Designing an antibody Fv against a DUF2972 protein

The target is a DUF2972 domain-containing protein from Campylobacterales, or possibly one domain of it. The site is mostly helical, with aromatic and aliphatic side chains lying among acidic ones. Every structure and binding outcome here is computed, and nothing is measured.

Target sequence: MDYIQRNNKHENDVLEIFKGDRELCREFKAMLDKELIHIKAHRPDIIASWKYYQEFERICAEEHGIN

Starting Fv: VH: EVKLVESGGGLVQPGGSRKLSCAASGFTFSDYNMAWVRQAPGKGPEWVAFISNKPNIIYYADTVTGRFTISRENAKNTLYLEMSSLRSEDTAMYYCARLSGFSSSRNVFEYWGQGTSVTVSS VL: DVVMTQTPLSLPVSLGDQASISCRSSQSVFNFFGISFLHWYLQKPGQSPKLLIYKVSNRASGVPDRFSGSGSGTDFTLKISRVEAEDLGVYFCSQANFFTATFGGGTKLEIK

This is the structural model for those sequences.
Amino acid sequence: MDYIQRNNKHENDVLEIFKGDRELCREFKAMLDKELIHIKAHRPDIIASWKYYQEFERICAEEHGIN
Amino acid sequence: EVKLVESGGGLVQPGGSRKLSCAASGFTFSDYNMAWVRQAPGKGPEWVAFISNKPNIIYYADTVTGRFTISRENAKNTLYLEMSSLRSEDTAMYYCARLSGFSSSRNVFEYWGQGTSVTVSS
Amino acid sequence: DVVMTQTPLSLPVSLGDQASISCRSSQSVFNFFGISFLHWYLQKPGQSPKLLIYKVSNRASGVPDRFSGSGSGTDFTLKISRVEAEDLGVYFCSQANFFTATFGGGTKLEIK
């Protein structure tokens, strides 16, 4: 749980940067897939409720075709 | 070779204005986010302003908000800092810095110029 | 705002000594999806700062392996296993996110 930053007041601007940069999305998704392996496997409920992360994944998939 | 060269510093009166420039070379300027960082004599660095590569995102330190304007001309490989309503506490060496680009996931000030000195004195 | 506090302010050493520099933050260092953005810079006299360590423990290109970084949360340490003359200068820690940064006040590494 220490990996999640709840009070990032710049979240919308960070997401906007990802919307405009496909290669950045690709790199960060690869990094996050690695860092979140354990949580995804054992606590998928935490991932599902993490709206900031879900919006990042949506941007990667819908804006850039990265799954 | 990445190269950042600042210019436009000097002596200025309180309340005055100054425009700094940073000439970039050795990399594709429009691919990188940029920042200004300043350092008063004998003190640690202080981040001043951020501008994204496009540029669609701009942030300022609270200490300069409303007085400073960061901008860039990607066609000229040049970063700018317009400073107005200058105060003695703005006296510092001003550095142009290239961020490591978000694609590297480092998000650090990887390259710094040599700096240009601004002195605000009555 | 996050305040970065470095200790000691001055660290006199003999060449060949081990040196240890502490950086403490007033709040947990920014952690974007589990990545800590705590960095170290070295500023030699008359020069601009240069990146030394990024993301707690990763050495920048060309930085010798006698430099190591460690820590988590609010407490971070830079160690130099055998100080050389080229290592002298002022060390700054920094906490950064995508857009902004705060820096410590510095630790001067100098000869006894």

Numbering is sequential along each chain. Binder residues are marked VH or VL, and unmarked residues are the target's. A script picks the swaps, and each mutant is built on, and compared with, the best design so far.

Would we expect VH p.Arg106Lys with VL p.Asn31Gly to bind less well than the starting design? No, better binding is predicted, and both swaps carry forward. VH 106 has no steady contact with either side chain, while VL Gly31 gives up the asparagine's packing on Tyr3. Nearby, VL Phe30 gains Glu35 and VL Phe32 loses Tyr52. Glycine may let this loop settle differently, but neither swap is tested alone.

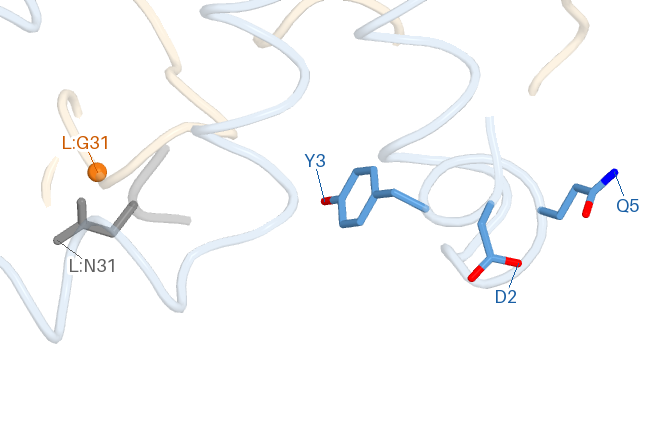
VL p.Asn31Gly near Asp2, Tyr3 and Gln5, with the old side chain in gray, the new residue in orange and the target in blue. These views use one predicted model apiece and draw its polar contacts as dashes; a bond that most other predictions lack is treated as absent in the text.

Does VH p.Ser103Gly with VL p.Phe37Leu leave binding unchanged? No, predicted binding goes down. VH Ser103 only grazes Asp21, as VL Phe37 does Phe28. The mutant has no reliable pose, and such faint contacts do little to explain the drop.

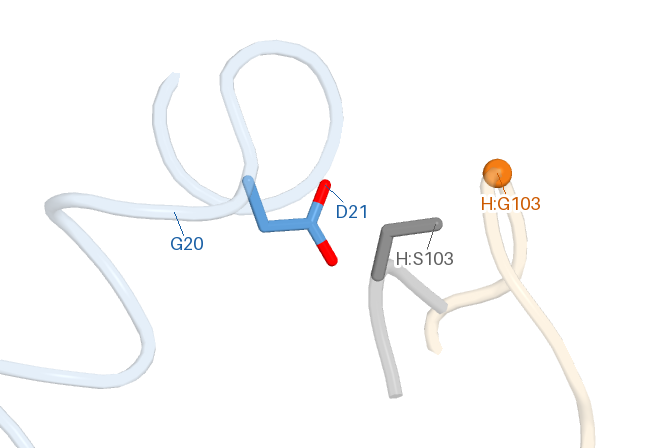
VH p.Ser103Gly beside Gly20 and Asp21.

Does VL p.Phe99Trp improve binding? No, it makes predicted binding far worse. VL Phe99 lies against His10, Asp13, Val14 and Ile17, along one face of a helix. The model cannot place the mutant confidently, but the larger indole plausibly fits poorly where a phenyl ring sits well.

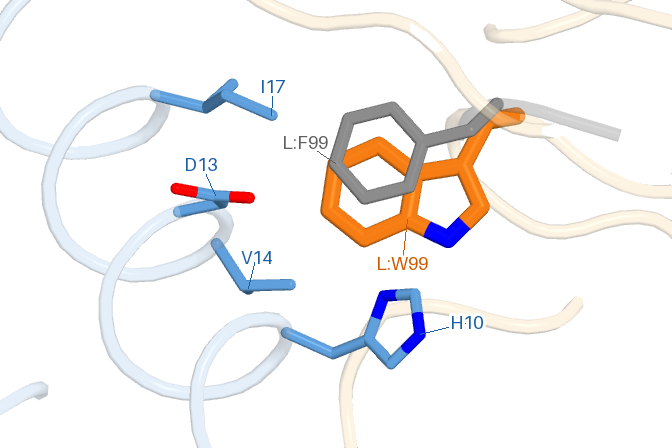
VL p.Phe99Trp with His10, Asp13, Val14 and Ile17.

What is the predicted effect of VL p.Phe98Val? Negative. VL Phe98 nestles into a hydrophobic patch formed by Val14, Ile17, Phe18, Leu24 and Phe28. The mutant's pose is uncertain, but valine, though also nonpolar, is probably too short to span that patch.

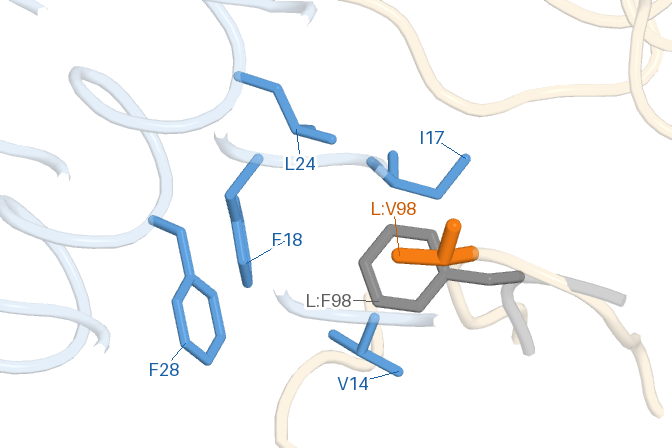
VL p.Phe98Val among Val14, Ile17, Phe18, Leu24 and Phe28.

Does the mutant with VH p.Tyr59Asp and VL p.Phe30Ser bind more or less avidly? Far less avidly, by prediction, and without a trustworthy pose. VH Tyr59 packs against Asp13 and hydrogen-bonds to it, so aspartate would bring like charges together. Serine also removes the VL ring covering Met31 and Glu35. Either change could be responsible.

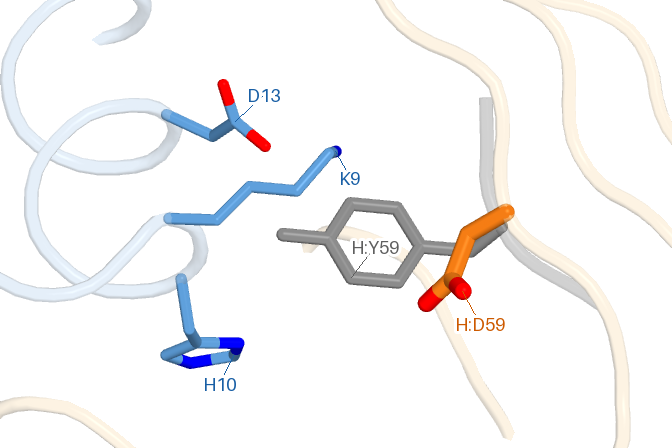
VH p.Tyr59Asp near Lys9, His10 and Asp13.

Should we anticipate weaker binding from VH p.Phe109Leu, VL p.Gly31Asn and VL p.Phe37Leu together? Yes, weaker binding is anticipated. VH Phe109 and VL Gly31 make no lasting contact, and VL Phe37 just brushes Phe28. The mutant undoes the earlier glycine swap and shrinks two aromatics, but with no dependable pose the cause stays open.

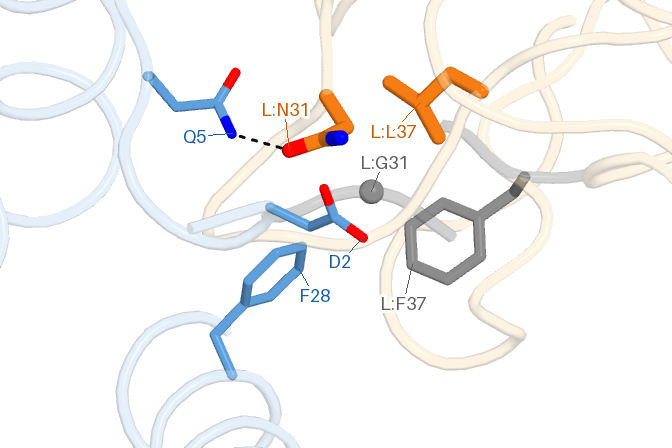
VL p.Gly31Asn and VL p.Phe37Leu, with Asp2, Gln5 and Phe28.

Is binding unchanged by VH p.Tyr59Phe, VH p.Ser105Pro and VL p.Phe33Tyr? No, computed binding falls, and the pose becomes unclear. The VH swaps remove two hydroxyls, one from the residue hydrogen-bonded to Asp13 and one from the serine that bonds to Glu27 and touches Phe28. The VL swap adds a hydroxyl to a ring resting on Leu32, Tyr52 and Phe56, a largely nonpolar setting. Any of these might be costly.

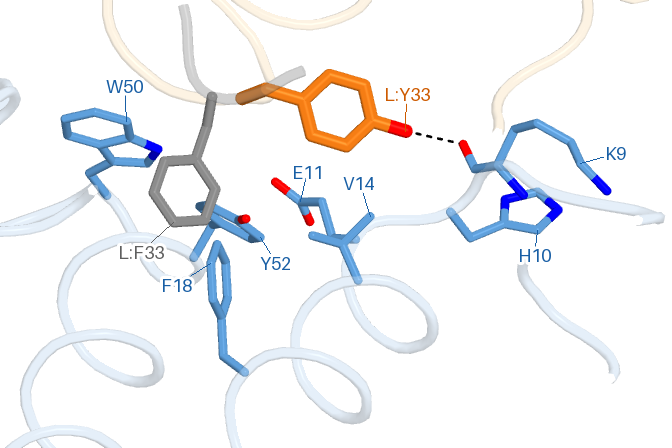
VL p.Phe33Tyr, with target residues including Phe18, Trp50 and Tyr52.

Does VL p.Phe37Leu with VL p.Ala96Ser improve binding? No, predicted binding is worse, with no convincing pose. VL Ala96 has no steady contact, and VL Phe37 only skims Phe28. Every mutant carrying VL Leu37 has lost ground, which suggests the ring matters, although that swap always comes with others.

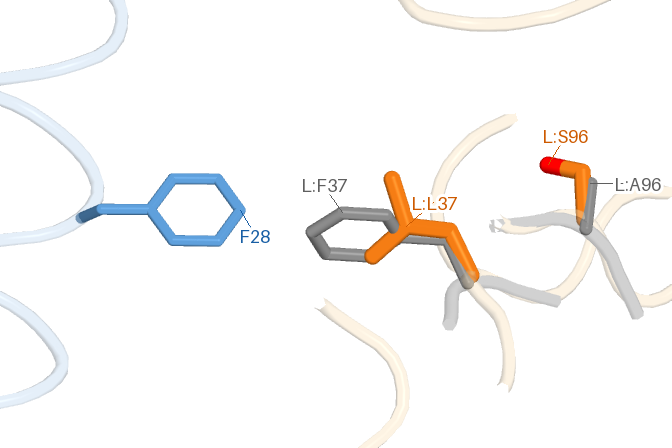
VL p.Phe37Leu and VL p.Ala96Ser near Phe28.

What is the predicted effect of VH p.Phe102Lys, VH p.Ser103Gly and VH p.Asn107Met? Positive, and all three carry forward. VH 102 trades packing on Ile17 for packing on Asp21, VH Gly103 hydrogen-bonds to Asp21 through its backbone, and VH 107 has no steady contact before or after. Elsewhere, VH Lys54 gains a salt bridge to Glu16, VH Ile57 also reaches Glu16, and Leu32 passes from VL Phe33 to VL Phe32. VH Ser105 loses its bond to Glu27.

Lysine plausibly suits this acidic edge, but the credit belongs to the set. The same glycine was part of a losing pair earlier, so its companions seem to matter.

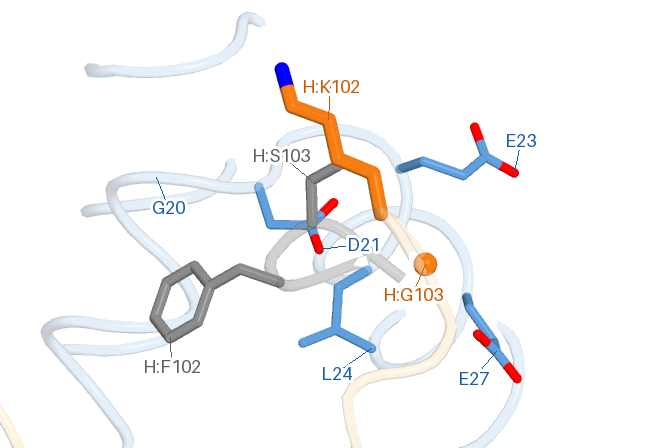
VH p.Ser103Gly and VH p.Phe102Lys near Asp21, Glu23, Leu24 and Glu27.

May I ask whether VH p.Asn53Asp with VL p.Phe99Trp binds more or less avidly? Far less avidly, the prediction says. VH Asn53 has no regular contact, whereas VL Phe99 still covers the helix face from His10 to Ile17. No clear pose emerges. Tryptophan alone caused a large drop before, so it could account for this one.

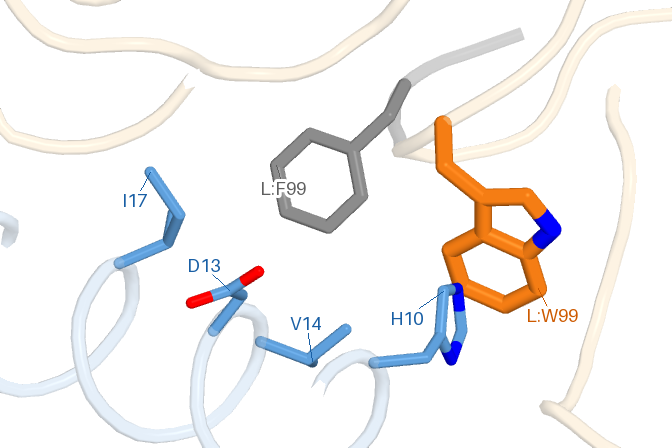
VL p.Phe99Trp against His10, Asp13, Val14 and Ile17.

Would we expect VH p.Ser100Gly to weaken binding? No, better binding is expected, and the swap is kept. Neither residue steadily touches the target. VL Phe33 regains Leu32, while VH Lys102 loses its packing on Asp21 and VL Phe32 loses Tyr53 and Phe56. These shifts do not explain the gain, though glycine might help the VH CDR3 loop adopt a favorable shape.

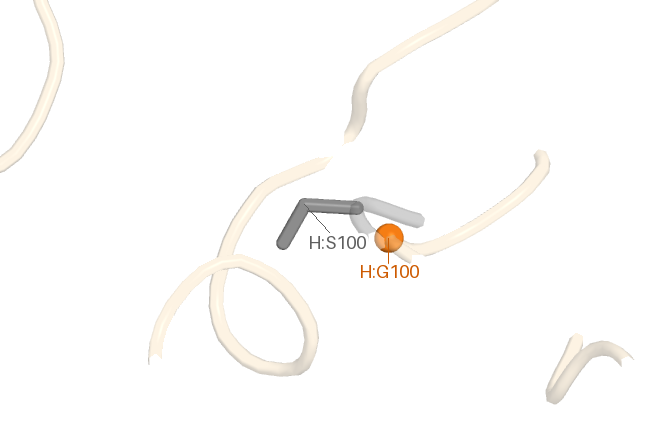
VH p.Ser100Gly, with no target residue close enough to draw.

Do VL p.Phe30Val, VL p.Gly31Glu and VL p.Phe99Trp leave binding as it is? No, predicted binding drops sharply. VL Val30 loses the ring's contacts with Met31 and Glu35, and VL Glu31, like the glycine, finds no steady partner. VL Trp99 keeps His10, Val14 and Ile17 but loses Asp13. The blame cannot be divided, yet tryptophan again accompanies a large loss.

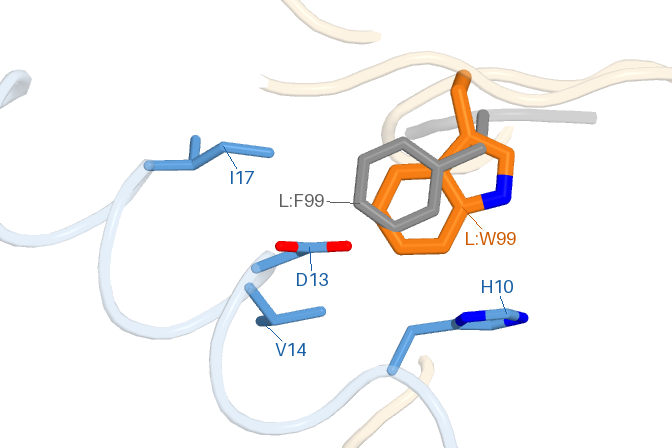
VL p.Phe99Trp alongside His10, Asp13, Val14 and Ile17.

Does VH p.Tyr59Gln improve binding? No, it is predicted to be far worse. Tyrosine packs against His10 and Asp13 and hydrogen-bonds to the latter. Glutamine hydrogen-bonds to both but packs only against His10. VL Ile35 picks up Met31, while the VH Lys54 salt bridge to Glu16 and the VL Phe30 contact with Glu35 disappear. Hydrogen bonding alone seems insufficient, and tyrosine may work by combining it with a rigid ring.

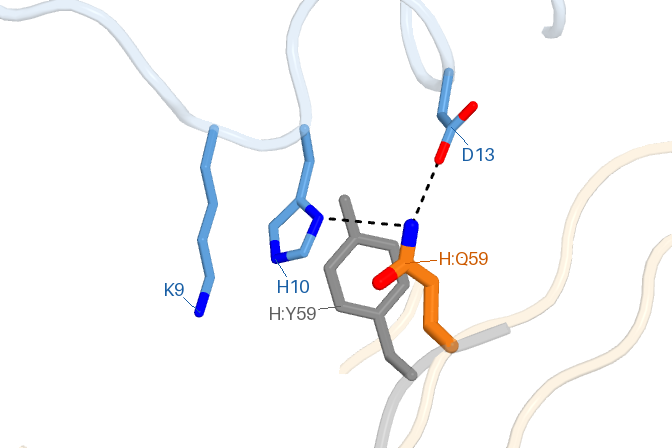
VH p.Tyr59Gln facing Lys9, His10 and Asp13.

What is the modelled effect of VH p.Lys102Phe, VH p.Met107His and VL p.Gly31Asn? Negative, and strongly so. In the best design so far, VH Lys102 lightly touches Asp21 and Glu23, VH Met107 leans on Phe28, and VL Gly31 has no steady contact. The mutant lacks a credible pose. Losing a charge near the acids, a nonpolar partner for Phe28 or loop flexibility could each contribute.

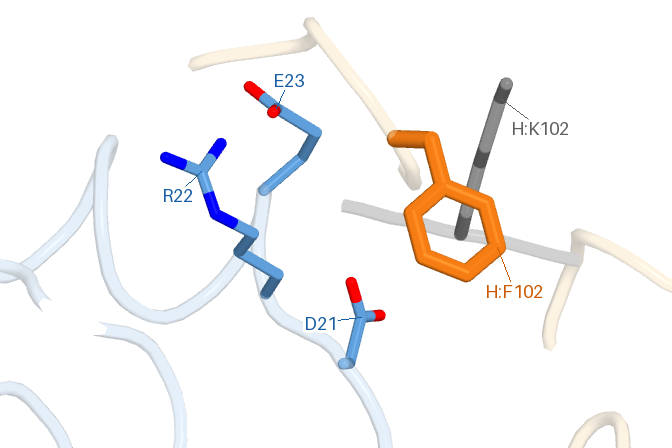
VH p.Lys102Phe near Asp21, Arg22 and Glu23.

Does VH p.Lys102Asn with VH p.Lys106His bind more or less avidly? Less avidly, according to the prediction. VH Asn102 packs against Glu23, which the lysine only grazed. VH Lys106 forms a salt bridge with Asp21, whereas histidine rests on Ile17 and Leu24 instead. The new packing apparently cannot make up for losing positive charge beside the acids, though the two effects are not separated.

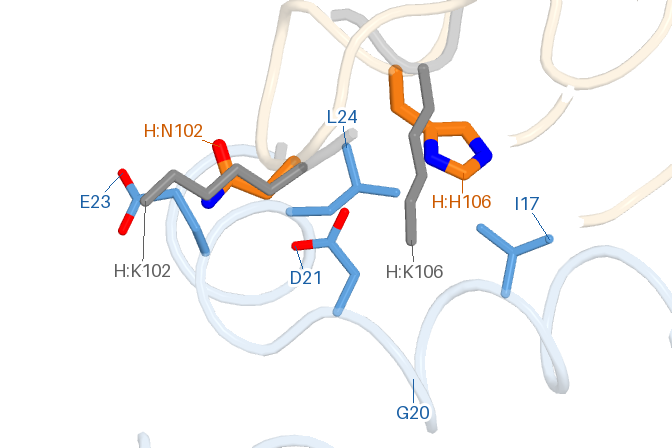
VH p.Lys106His and VH p.Lys102Asn, with Ile17, Asp21, Glu23 and Leu24.

The best design overall is the VH p.Ser100Gly mutant, which also carries VH p.Phe102Lys, VH p.Ser103Gly, VH p.Arg106Lys, VH p.Asn107Met and VL p.Asn31Gly. It is predicted to bind far better than the start, with moderate confidence in the interface.

Final Fv: VH: EVKLVESGGGLVQPGGSRKLSCAASGFTFSDYNMAWVRQAPGKGPEWVAFISNKPNIIYYADTVTGRFTISRENAKNTLYLEMSSLRSEDTAMYYCARLGGKGSSKMVFEYWGQGTSVTVSS VL: DVVMTQTPLSLPVSLGDQASISCRSSQSVFGFFGISFLHWYLQKPGQSPKLLIYKVSNRASGVPDRFSGSGSGTDFTLKISRVEAEDLGVYFCSQANFFTATFGGGTKLEIK

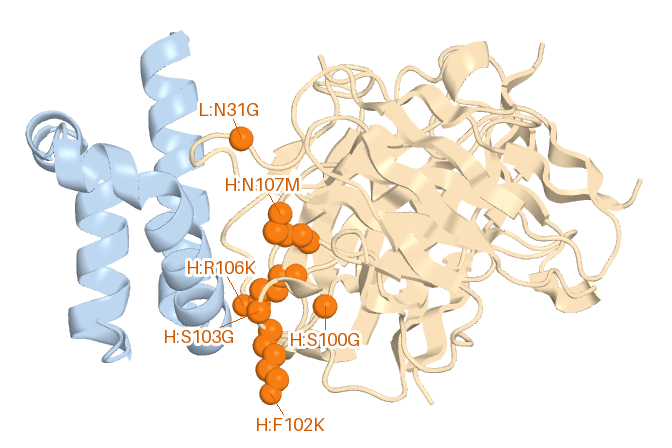
The final complex, with the target in pale blue, the binder in pale orange and side chains that differ from the start as orange spheres.

The predictions favor phenylalanines over the target's hydrophobic surface. The clearest cases are VL Phe98, spanning Val14, Ile17, Phe18, Leu24 and Phe28, and VL Phe99 along the helix from His10 to Ile17. VL Phe30, VL Phe33 and VL Phe37 extend that cover toward Met31, Leu32 and Tyr52, though their support comes from combined swaps. VH Tyr59 supplies both a ring and a hydrogen bond at Asp13.

Along the acidic edge, the predictions favor lysines and hydrogen-bond donors: VH Lys54 at Glu16, VH Lys106 and the VH Gly103 backbone at Asp21, VH Ser104 at Glu27, and VH Lys102 close by. Glycine at VH 100 appears to help indirectly. They disfavor tryptophan at VL 99, valine at VL 98 and glutamine at VH 59, and, less certainly, leucine at VL 37 and removing both lysines from VH CDR3.